# Fitting a minibinder to phosphoheptose isomerase

How does a small protein grip a surface that mixes water-shy side chains with charges and exposed backbone? This site on phosphoheptose isomerase from Solidesulfovibrio magneticus offers leucine, valine, alanine and phenylalanine on helices, beside loops carrying proline, arginine and glutamate. Covering nonpolar surface is generally favorable, but a polar group that loses its water needs a new partner.

The target sequence: MSENALRLIASYVEEAAAARARFFTDHAELVDAAARTMAVALARGGKILFCGNGGSAADAQHLAAEFVNRFELERPPLPALALTTDSSALTAIGNDYGFDRVFAKQVQALAGPSDVVVGISTSGNSPNVLAALRAARDKGCVTVGLAGRNGAIVPLCDYALLVPSDRTAHIQEVHATIGHLLCKLVDHYLFEAVMELGPYLEDH

The starting binder, 82 residues long: MLSKEEAIEALEEIIEEFEDEGNEEAVDDLEELIEILENMEDDWMRIQIKEGDGELINVWAFRNKDGELKIQIFYFKKSKRR

Co-folded model of the target and the binder:
């Protein structure tokens, strides 16, 4: 009998659900603002670059695919790229310049001022994510950060989306929800309700 | 999103604005865009028209799975003070 296992499952699910609920109670408007800014960037001809480590590298790749292919809405491809998938770039930059530089050098090569860089770091302190966001700011990009409670990431982000949890797994699950909502809201603003973007489209 | 006919009508209204301003180059660019949309065979395209005063028109056209052309227009106007 695995009654202890069933309790572990229930406890995990309950705590994960609570972290998600707390985040969206406090930060739904910030998610909306980030999505509006991302939609404007795309409408101006920009693209979205994602980066992160470990499970957050998989999140980066997952989210880029939602924009390029689609999430739910049938629409044209939106330009997005995960900086986590080219093993030649990652190993060459890591070998030649150190692993702290693996995303920043790609940002320096690929990003322009109309682009958005999304950095994903559950600790909020991953050096290669921080370096990418600094490079993005130097290039005039919009910066979005997905993190836990806090971290050095916060002052680097125009939108810092901070999950109120100390557990990496729960933080990553909320980040997945945020990412889907960012894509859903961007689709909404670009293809269903462009008039709601009006203030964001003037003289910028 | 707009049908092809709705998008052409919207672009013609924008052409009238540029005609009122005397911007012949923008009028020519937008008329060429209408011709491209009328003859579009591709599944999708993105066309950007930039004007010297910072106005930007992005047109995104794609063909849905039913074969219908759907169009979105993003018009970034310069600020008007009068």
């Amino acid at each position: 009998m695995s009654e202890n296992a069933l309790r572990l499952i229930a406890s995990y699910v309950e705590e994960a659900a609570a972290a998600r609920a707390r985040f969206f109670t406090d930060h739904a408007e910030l998610v909306d603002a980030a999505a509006r800014t991302m939609a404007v960037a795309l409408a101006r001809g920009g693209k979205i670059l994602f980066c992160g480590n470990g499970g957050s590298a998989a999140d980066a790749q997952h989210l880029a695919a939602e924009f390029v292919n689609r999430f739910e809405l049938e629409r044209p491809p939106l330009p997005a790229l995960a900086l986590t998938t080219d093993s030649s770039a990652l190993t060459a930059i890591g070998n030649d310049y150190g692993f702290d530089r693996v995303f920043a050098k790609q940002v320096q090569a690929l990003a322009g001022p109309s682009d958005v860089v999304v950095g994903i770091s559950t600790s909020g302190n991953s050096p290669n994510v921080l370096a990418a966001l600094r490079a993005a700011r130097d290039k005039g990009c919009v910066t979005v950060g997905l993190a836990g409670r806090n971290g050095a990431i916060v002052p680097l982000c125009d939108y810092a989306l901070l999950v109120p949890s100390d557990r990496t797994a729960h933080i990553q699950e909320v980040h997945a929800t945020i990412g889907h909502l960012l894509c859903k809201l961007v689709d909404h603003y670009l293809f269903e309700a462009v008039m709601e973007l009006g203030p964001y489209l003037e003289d910028h | 999103m707009l049908s092809k006919e709705e998008a052409i009508e919207a672009l013609e209204e924008i052409i009238e604005e540029f005609e009122d301003e005397g911007n012949e180059e923008a009028v020519d660019d937008l008329e060429e865009l209408i011709e491209i949309l009328e003859n579009m065979e591709d599944d999708w395209m993105r066309i950007q028209i930039k004007e010297g005063d910072g106005e930007l028109i992005n047109v995104w056209a794609f063909r849905n799975k039913d074969g219908e052309l759907k169009i979105q227009i993003f018009y970034f106007k310069k600020s008007k003070r009068r």

The binder presents three strands to the site. Its W44 and F62 lie against the target loop around P76, while its W60, F74 and F76 meet the target helices around A43. Binder N58 and Q72 form hydrogen bonds to the backbone of target A43 and L190, respectively.

All structures are computed, and each effect comes from comparing predicted interfaces, not from measurement. Every round changes the template, meaning the best binder so far, and is judged against it.

## Round 1: W44I/F74Y

What happens when W44I/F74Y shrinks a side chain on strand 1 and adds a hydroxyl on strand 3?

The result is a predicted loss, and the template stays. Binder W44 originally rests on target P76 and P77, and binder F74 on target A43, L190 and V194. The variant cannot be placed reliably on the target. Losing a flat ring against the prolines could hurt, as could burying a hydroxyl, but the two effects cannot be separated.

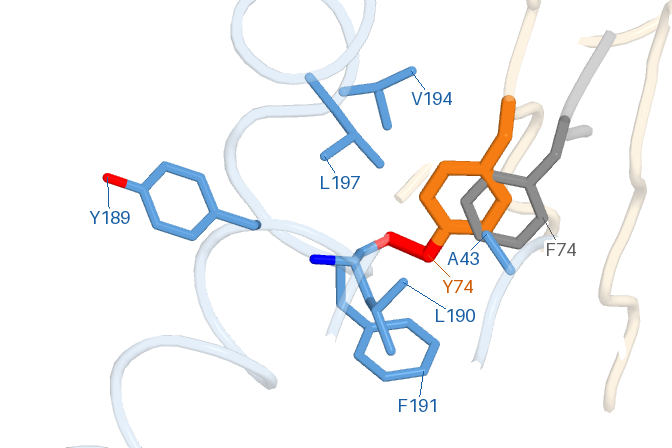
F74Y near target A43, L190, F191 and V194, with the old side chain gray, the new one orange and target residues blue. Dashes in these pictures mark polar contacts in a single prediction; the text goes by what most predictions agree on, which may be fewer bonds.

## Round 2: W60F/K65R

How does the binder fare with W60F/K65R, which keeps strand 2 aromatic and a loop positive?

It is less likely to bind, by the model. In the template, W60 spans target L42, A43, L78, L190 and F191, while binder K65 touches target E74 and bonds to it through the binder backbone. No dependable arrangement emerges for the variant. Phenylalanine may be too small for that broad patch, though the arginine could also contribute.

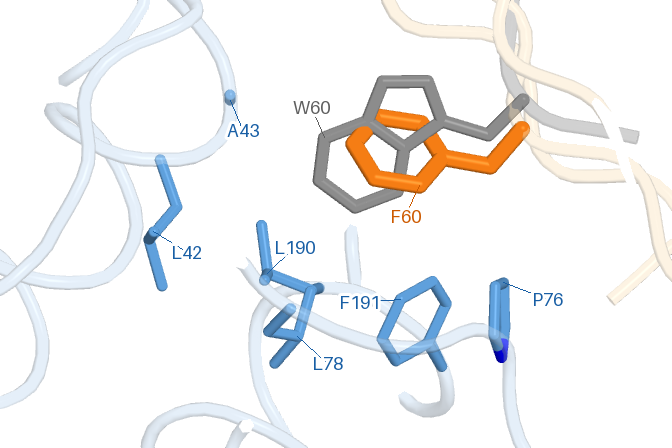
W60F among target L42, A43, P76, L78, L190 and F191.

## Round 3: F76W/K77S/K78F

What does F76W/K77S/K78F do at the end of strand 3 and in the following loop?

It makes a poorer predicted binder. Template F76 sits against target A43, R44 and L201. Binder K77 only grazes the target's tail, and binder K78 has no lasting partner. Crowding by the larger ring is plausible, but two positive charges also disappear, and the variant's position is too uncertain to settle the cause.

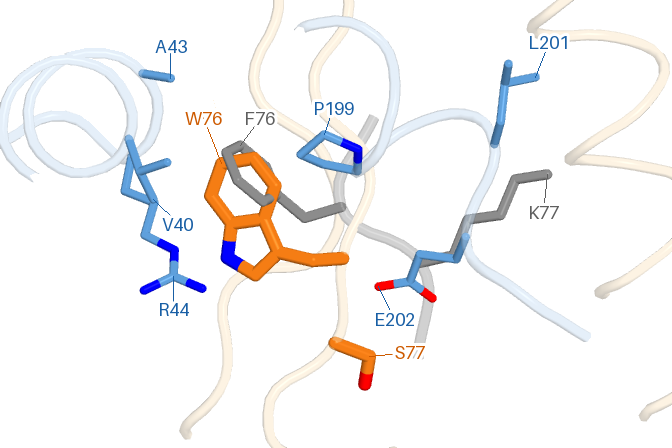
F76W and K77S beside target V40, A43, R44, L201 and E202.

## Round 4: N58T/N64D/K65E

N58T/N64D/K65E puts a branched side chain and two acids in and beyond strand 2. What follows?

Predicted binding is about the same, so the template stands. Binder T58 keeps asparagine's hydrogen bond to the backbone of target A43 and also nestles against that residue. Binder D64 and E65 let go of target E74. Elsewhere, binder A10, E13 and I14 reach target L197, while binder W60 loses target L78 and binder F74 loses target V194. These shifts may roughly cancel.

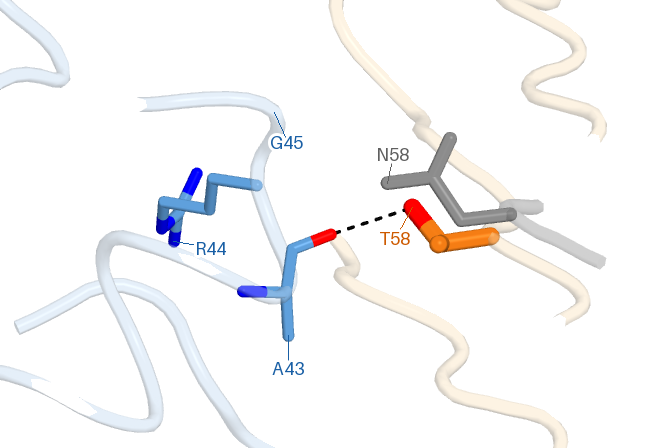
N58T next to target A43, R44 and G45.

## Round 5: W60Y

What is the effect of W60Y alone, exchanging an indole for a phenol on strand 2?

This is a predicted loss, attributable to one position. The tryptophan covers a nonpolar patch including target L42, L78, L190 and F191, whereas the tyrosine variant finds no trustworthy placement. Together with round 2, this suggests that the patch suits a broad double ring better than a single one.

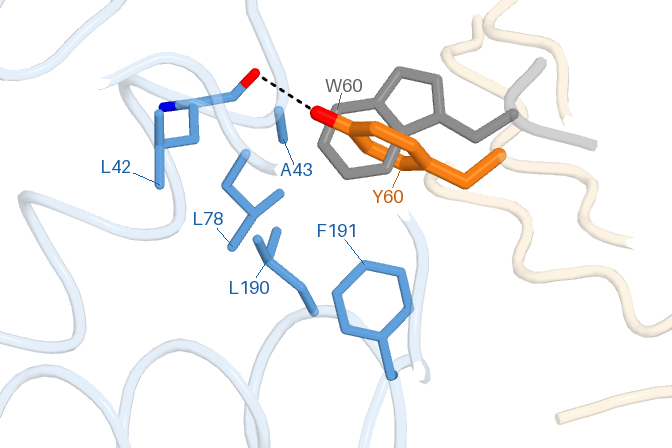
W60Y with target L42, A43, L78, L190 and F191.

## Round 6: F62W

Two positions along strand 2, F62W enlarges a ring. How does the design respond?

It is more likely to bind, by the model, and becomes the template. Binder F62 lies on target R75 and P76. The tryptophan keeps target P76 and trades R75 for F191, linking a target loop to a target helix. The wider ring probably helps by covering nonpolar surface on both.

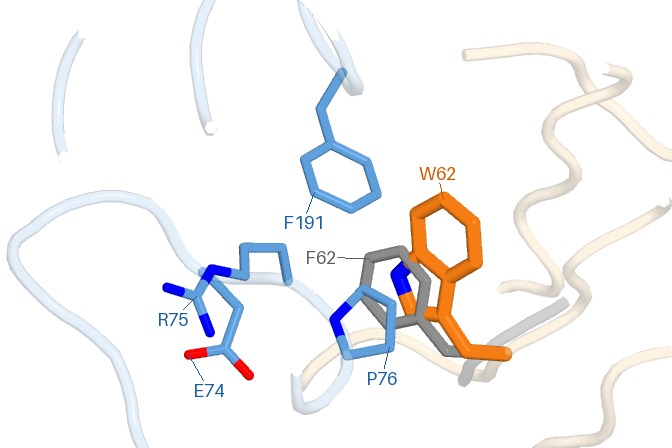
F62W beside target E74, R75, P76 and F191.

## Round 7: M45L/Q48L

What comes of placing two leucines on strand 1 with M45L/Q48L?

A slight predicted gain results, and both are carried forward. Binder position 45 has no stable contact before or after. Binder Q48 only brushes target R44 in this template, and L48 brushes target R44 and G45. Meanwhile, binder F76 picks up target V40 and binder W60 releases target A43. A small resettling may explain the gain, but neither leucine can be credited alone.

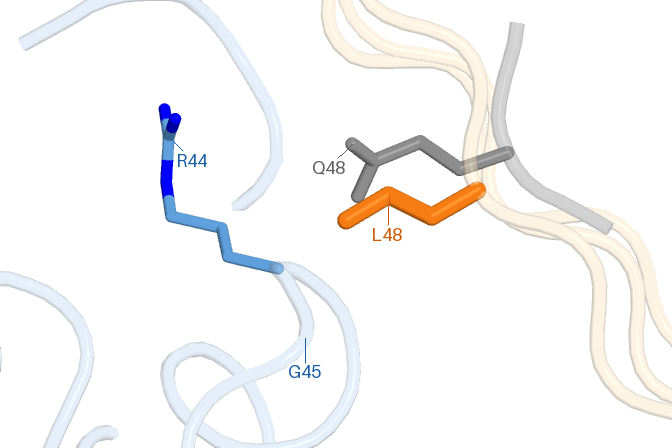
Q48L near target R44 and G45.

## Round 8: W60Y/Y75K/S79K

How does tyrosine on strand 2 fare in this template, joined by two lysines in W60Y/Y75K/S79K?

The variant is a poorer predicted binder. Binder Y60 keeps target L78 and F191 and adds P76, but gives up L42 and L190. On strand 3, binder K75 loses tyrosine's faint touch on target L201. In the loop, binder K79 bonds to the backbone of target H204 but approaches the like charge of target R44. Incomplete coverage by tyrosine would fit round 5, and repulsion may add to the cost.

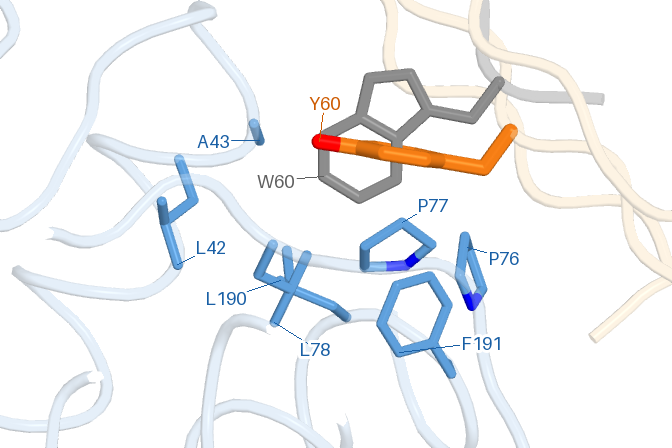
W60Y amid target L42, P76, L78, L190 and F191.

## Round 9: K4L/E41Q/E51F

K4L/E41Q/E51F removes charges from helix 1, a loop and strand 1. What is the outcome?

The design is a better predicted binder, and all three changes enter the template. None of these positions holds a contact with the target, before or after, so the contacts do not explain the result. An indirect effect on the binder's fold or overall charge is possible.

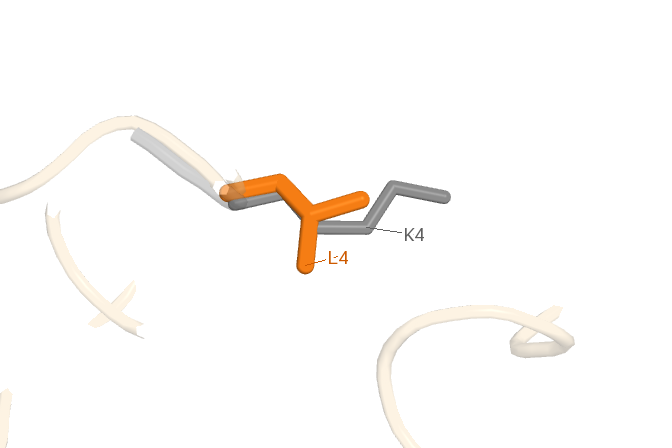
K4L on the binder, with no target residue near enough to draw.

## Round 10: F74V

What happens when F74V replaces a ring on strand 3 with a small branched group?

Predicted binding is essentially unchanged, and the template keeps F74. Valine still meets target A43 and V194, and exchanges L190 for L201. Nearby, binder N58 loses its bond to the backbone of target A43, while binder R46 gains one to the backbone of target L42. A smaller nonpolar side chain seems acceptable here when its neighbors can adjust.

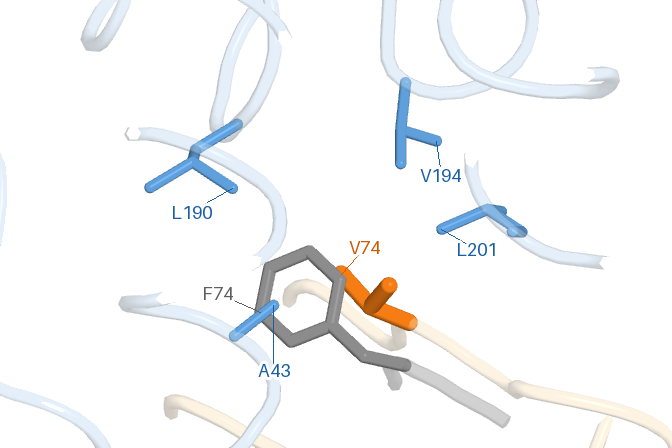
F74V facing target A43, L190, V194 and L201.

## Round 11: L56W/K77S/K78R

Where does L56W/K77S/K78R lead, with more bulk on strand 2 and an altered terminal loop?

It leads to a predicted loss. Binder L56 hardly reaches target A43 and R44, whereas W56 presses on both. The binder shifts, and its F76 leaves target V40, A43 and R44, gaining E202. Binder S77 and R78 make no sustained contact. The tryptophan may be displacing F76 from a shared surface, although the loop changes could also matter.

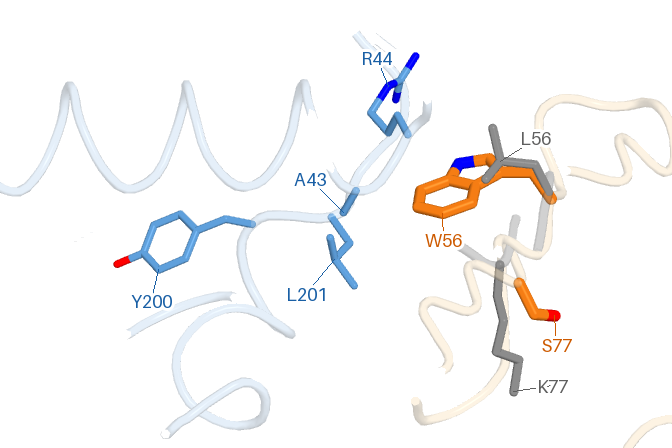
L56W and K77S near target A43, R44, Y200 and L201.

## Round 12: W62M/F74V/F76I

What if W62M/F74V/F76I turns three aromatic residues on strands 2 and 3 into nonaromatic, nonpolar ones?

The binder is far less likely to bind, by the model. Its M62 lies along target E74, R75 and P76 but misses F191. Binder V74 lacks the contact with target L190, and binder I76 the one with target V40. The whole binder moves, bringing its E17 near the like charge of target D203. Since F74V alone is tolerated, the cost probably comes from the other two changes or from shrinking all three together.

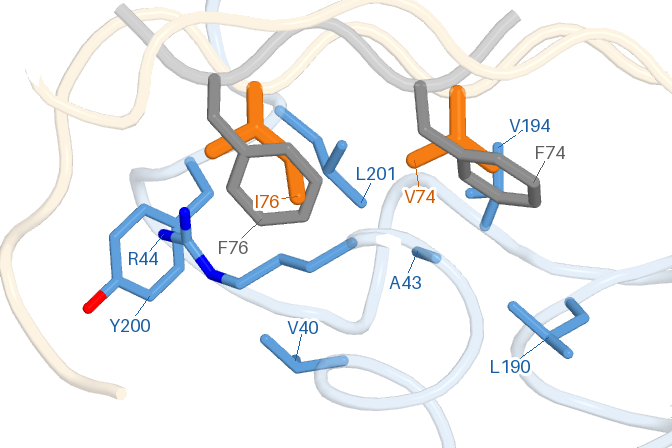
F76I and F74V with target V40, A43, R44, L190, V194 and Y200.

## Round 13: N58Q

N58Q lengthens an amide side chain on strand 2 by one carbon. How does it compare?

It is a poorer predicted binder. Binder N58 bonds to the backbone of target A43, while Q58 bonds to that of both L42 and A43. Binder R81 also gains a salt bridge to target D203. These added contacts do not account for the loss, though a longer, more flexible side chain may cost more to hold in place.

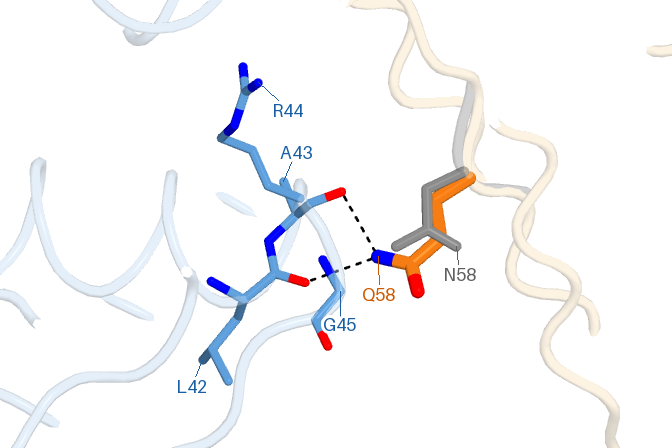
N58Q alongside target L42, A43, R44 and G45.

## Round 14: L48Y/F76L

What results when L48Y/F76L adds a ring to strand 1 and removes one from strand 3?

The predicted loss is large. Binder Y48, like the leucine, merely skims target R44. Binder L76 retains target A43 and R44 but exchanges V40 and Y200 for L201. The binder also repositions, leaving its K65 close to the positive target R70. Reduced coverage at position 76 may contribute, but neither change is isolated.

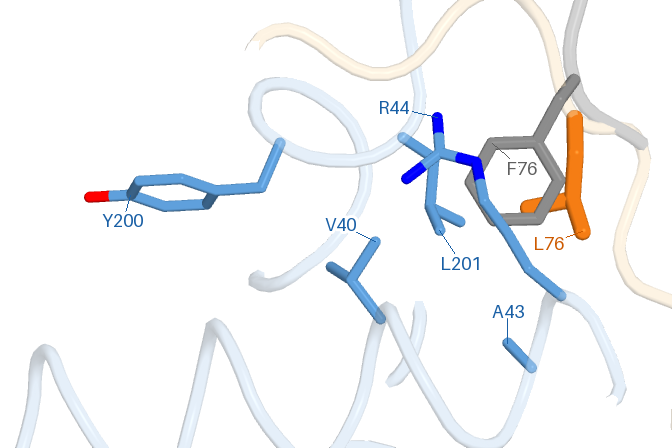
F76L among target V40, A43, R44, Y200 and L201.

## Round 15: W62F/K77Y

How does W62F/K77Y perform, restoring phenylalanine on strand 2 and placing tyrosine in the terminal loop?

It is slightly less likely to bind, by the model. Binder F62 returns to target R75 and P76 and no longer reaches F191, reversing round 6. Binder Y77 and S79 form hydrogen bonds to target E202, and binder M1 meets target F191. These additions may partly offset the smaller ring.

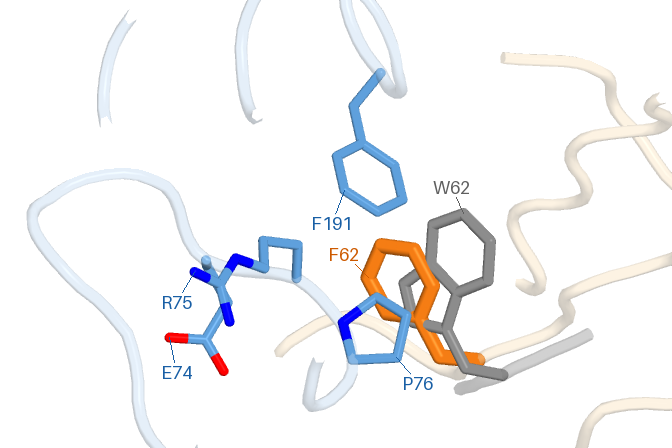
W62F next to target E74, R75, P76 and F191.

## Round 16: F76L/S79H

What does leucine on strand 3 do when paired with a loop histidine, in F76L/S79H?

The pair gives a slight predicted loss. Binder L76 touches target R44 and L201, surrendering V40, A43 and Y200. Binder H79, unlike the serine, rests on target E202 and bonds to its backbone. The milder result than in round 14 suggests that histidine compensates here, that L48Y carries its own cost there, or both.

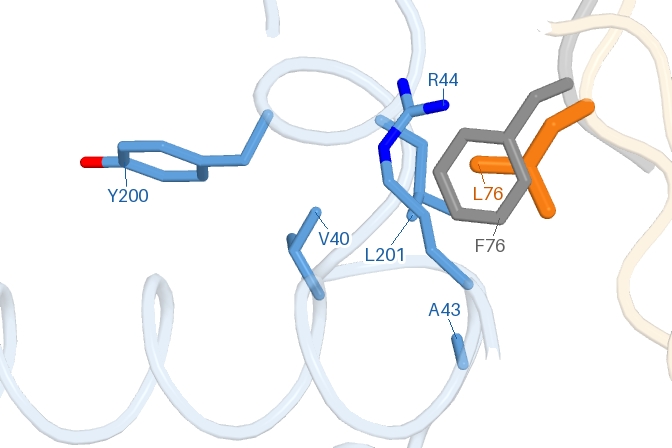
F76L shown against target V40, A43, R44, Y200 and L201.

## Round 17: E55A

What follows when E55A trims an acid from strand 2?

There is no clear predicted difference, and the template stays. Neither side chain engages the target steadily. Binder M1 gains a contact with target F191 and binder S79 with target H204, without evident benefit.

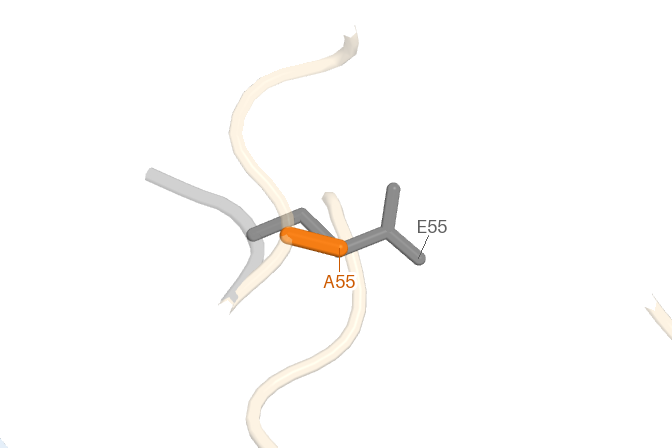
E55A on the binder, with no target residue within drawing range.

## The resulting design

The best design overall has this sequence: MLSLEEAIEALEEIIEEFEDEGNEEAVDDLEELIEILENMQDDWLRILIKFGDGELINVWAWRNKDGELKIQIFYFKKSKRR

It carries K4L/E41Q/M45L/Q48L/E51F/F62W, from rounds 6, 7 and 9. It is a far better predicted binder than the start, although confidence in its modelled interface is only moderate.

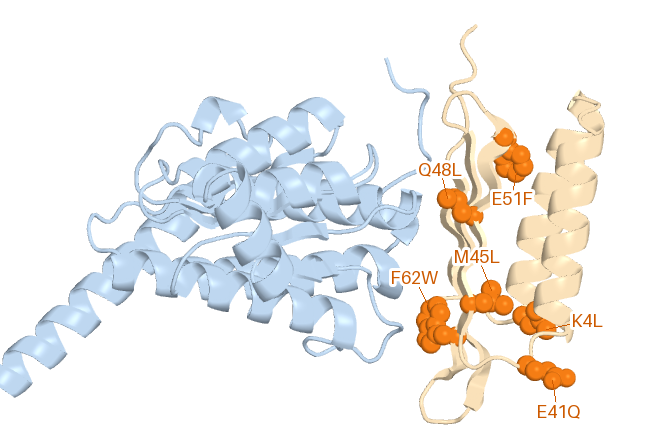
The whole final complex, with the target pale blue, the binder pale orange and side chains that differ from the start as orange spheres.

## What this target wants

The predictions favor a sheet bearing broad aromatic side chains. Tryptophan is preferred at binder position 60, over target L42, L78, L190 and F191, and at position 62, between target P76 and F191. Phenylalanine appears best at binder position 76, against target V40, A43, R44 and Y200, although its replacements all come with other changes. Binder position 74 accepts either phenylalanine or valine.

Around these rings, binder N58 and Q72 bond to the target backbone, and binder W44 covers target P77. A short polar side chain seems to suit position 58.

The predictions argue against single rings at binder position 60, glutamine at 58 and removing several interface rings at once. More tentatively, they disfavor extra bulk at 56 and like charges brought together across the interface. Additional hydrogen bonds do not by themselves make a better predicted binder.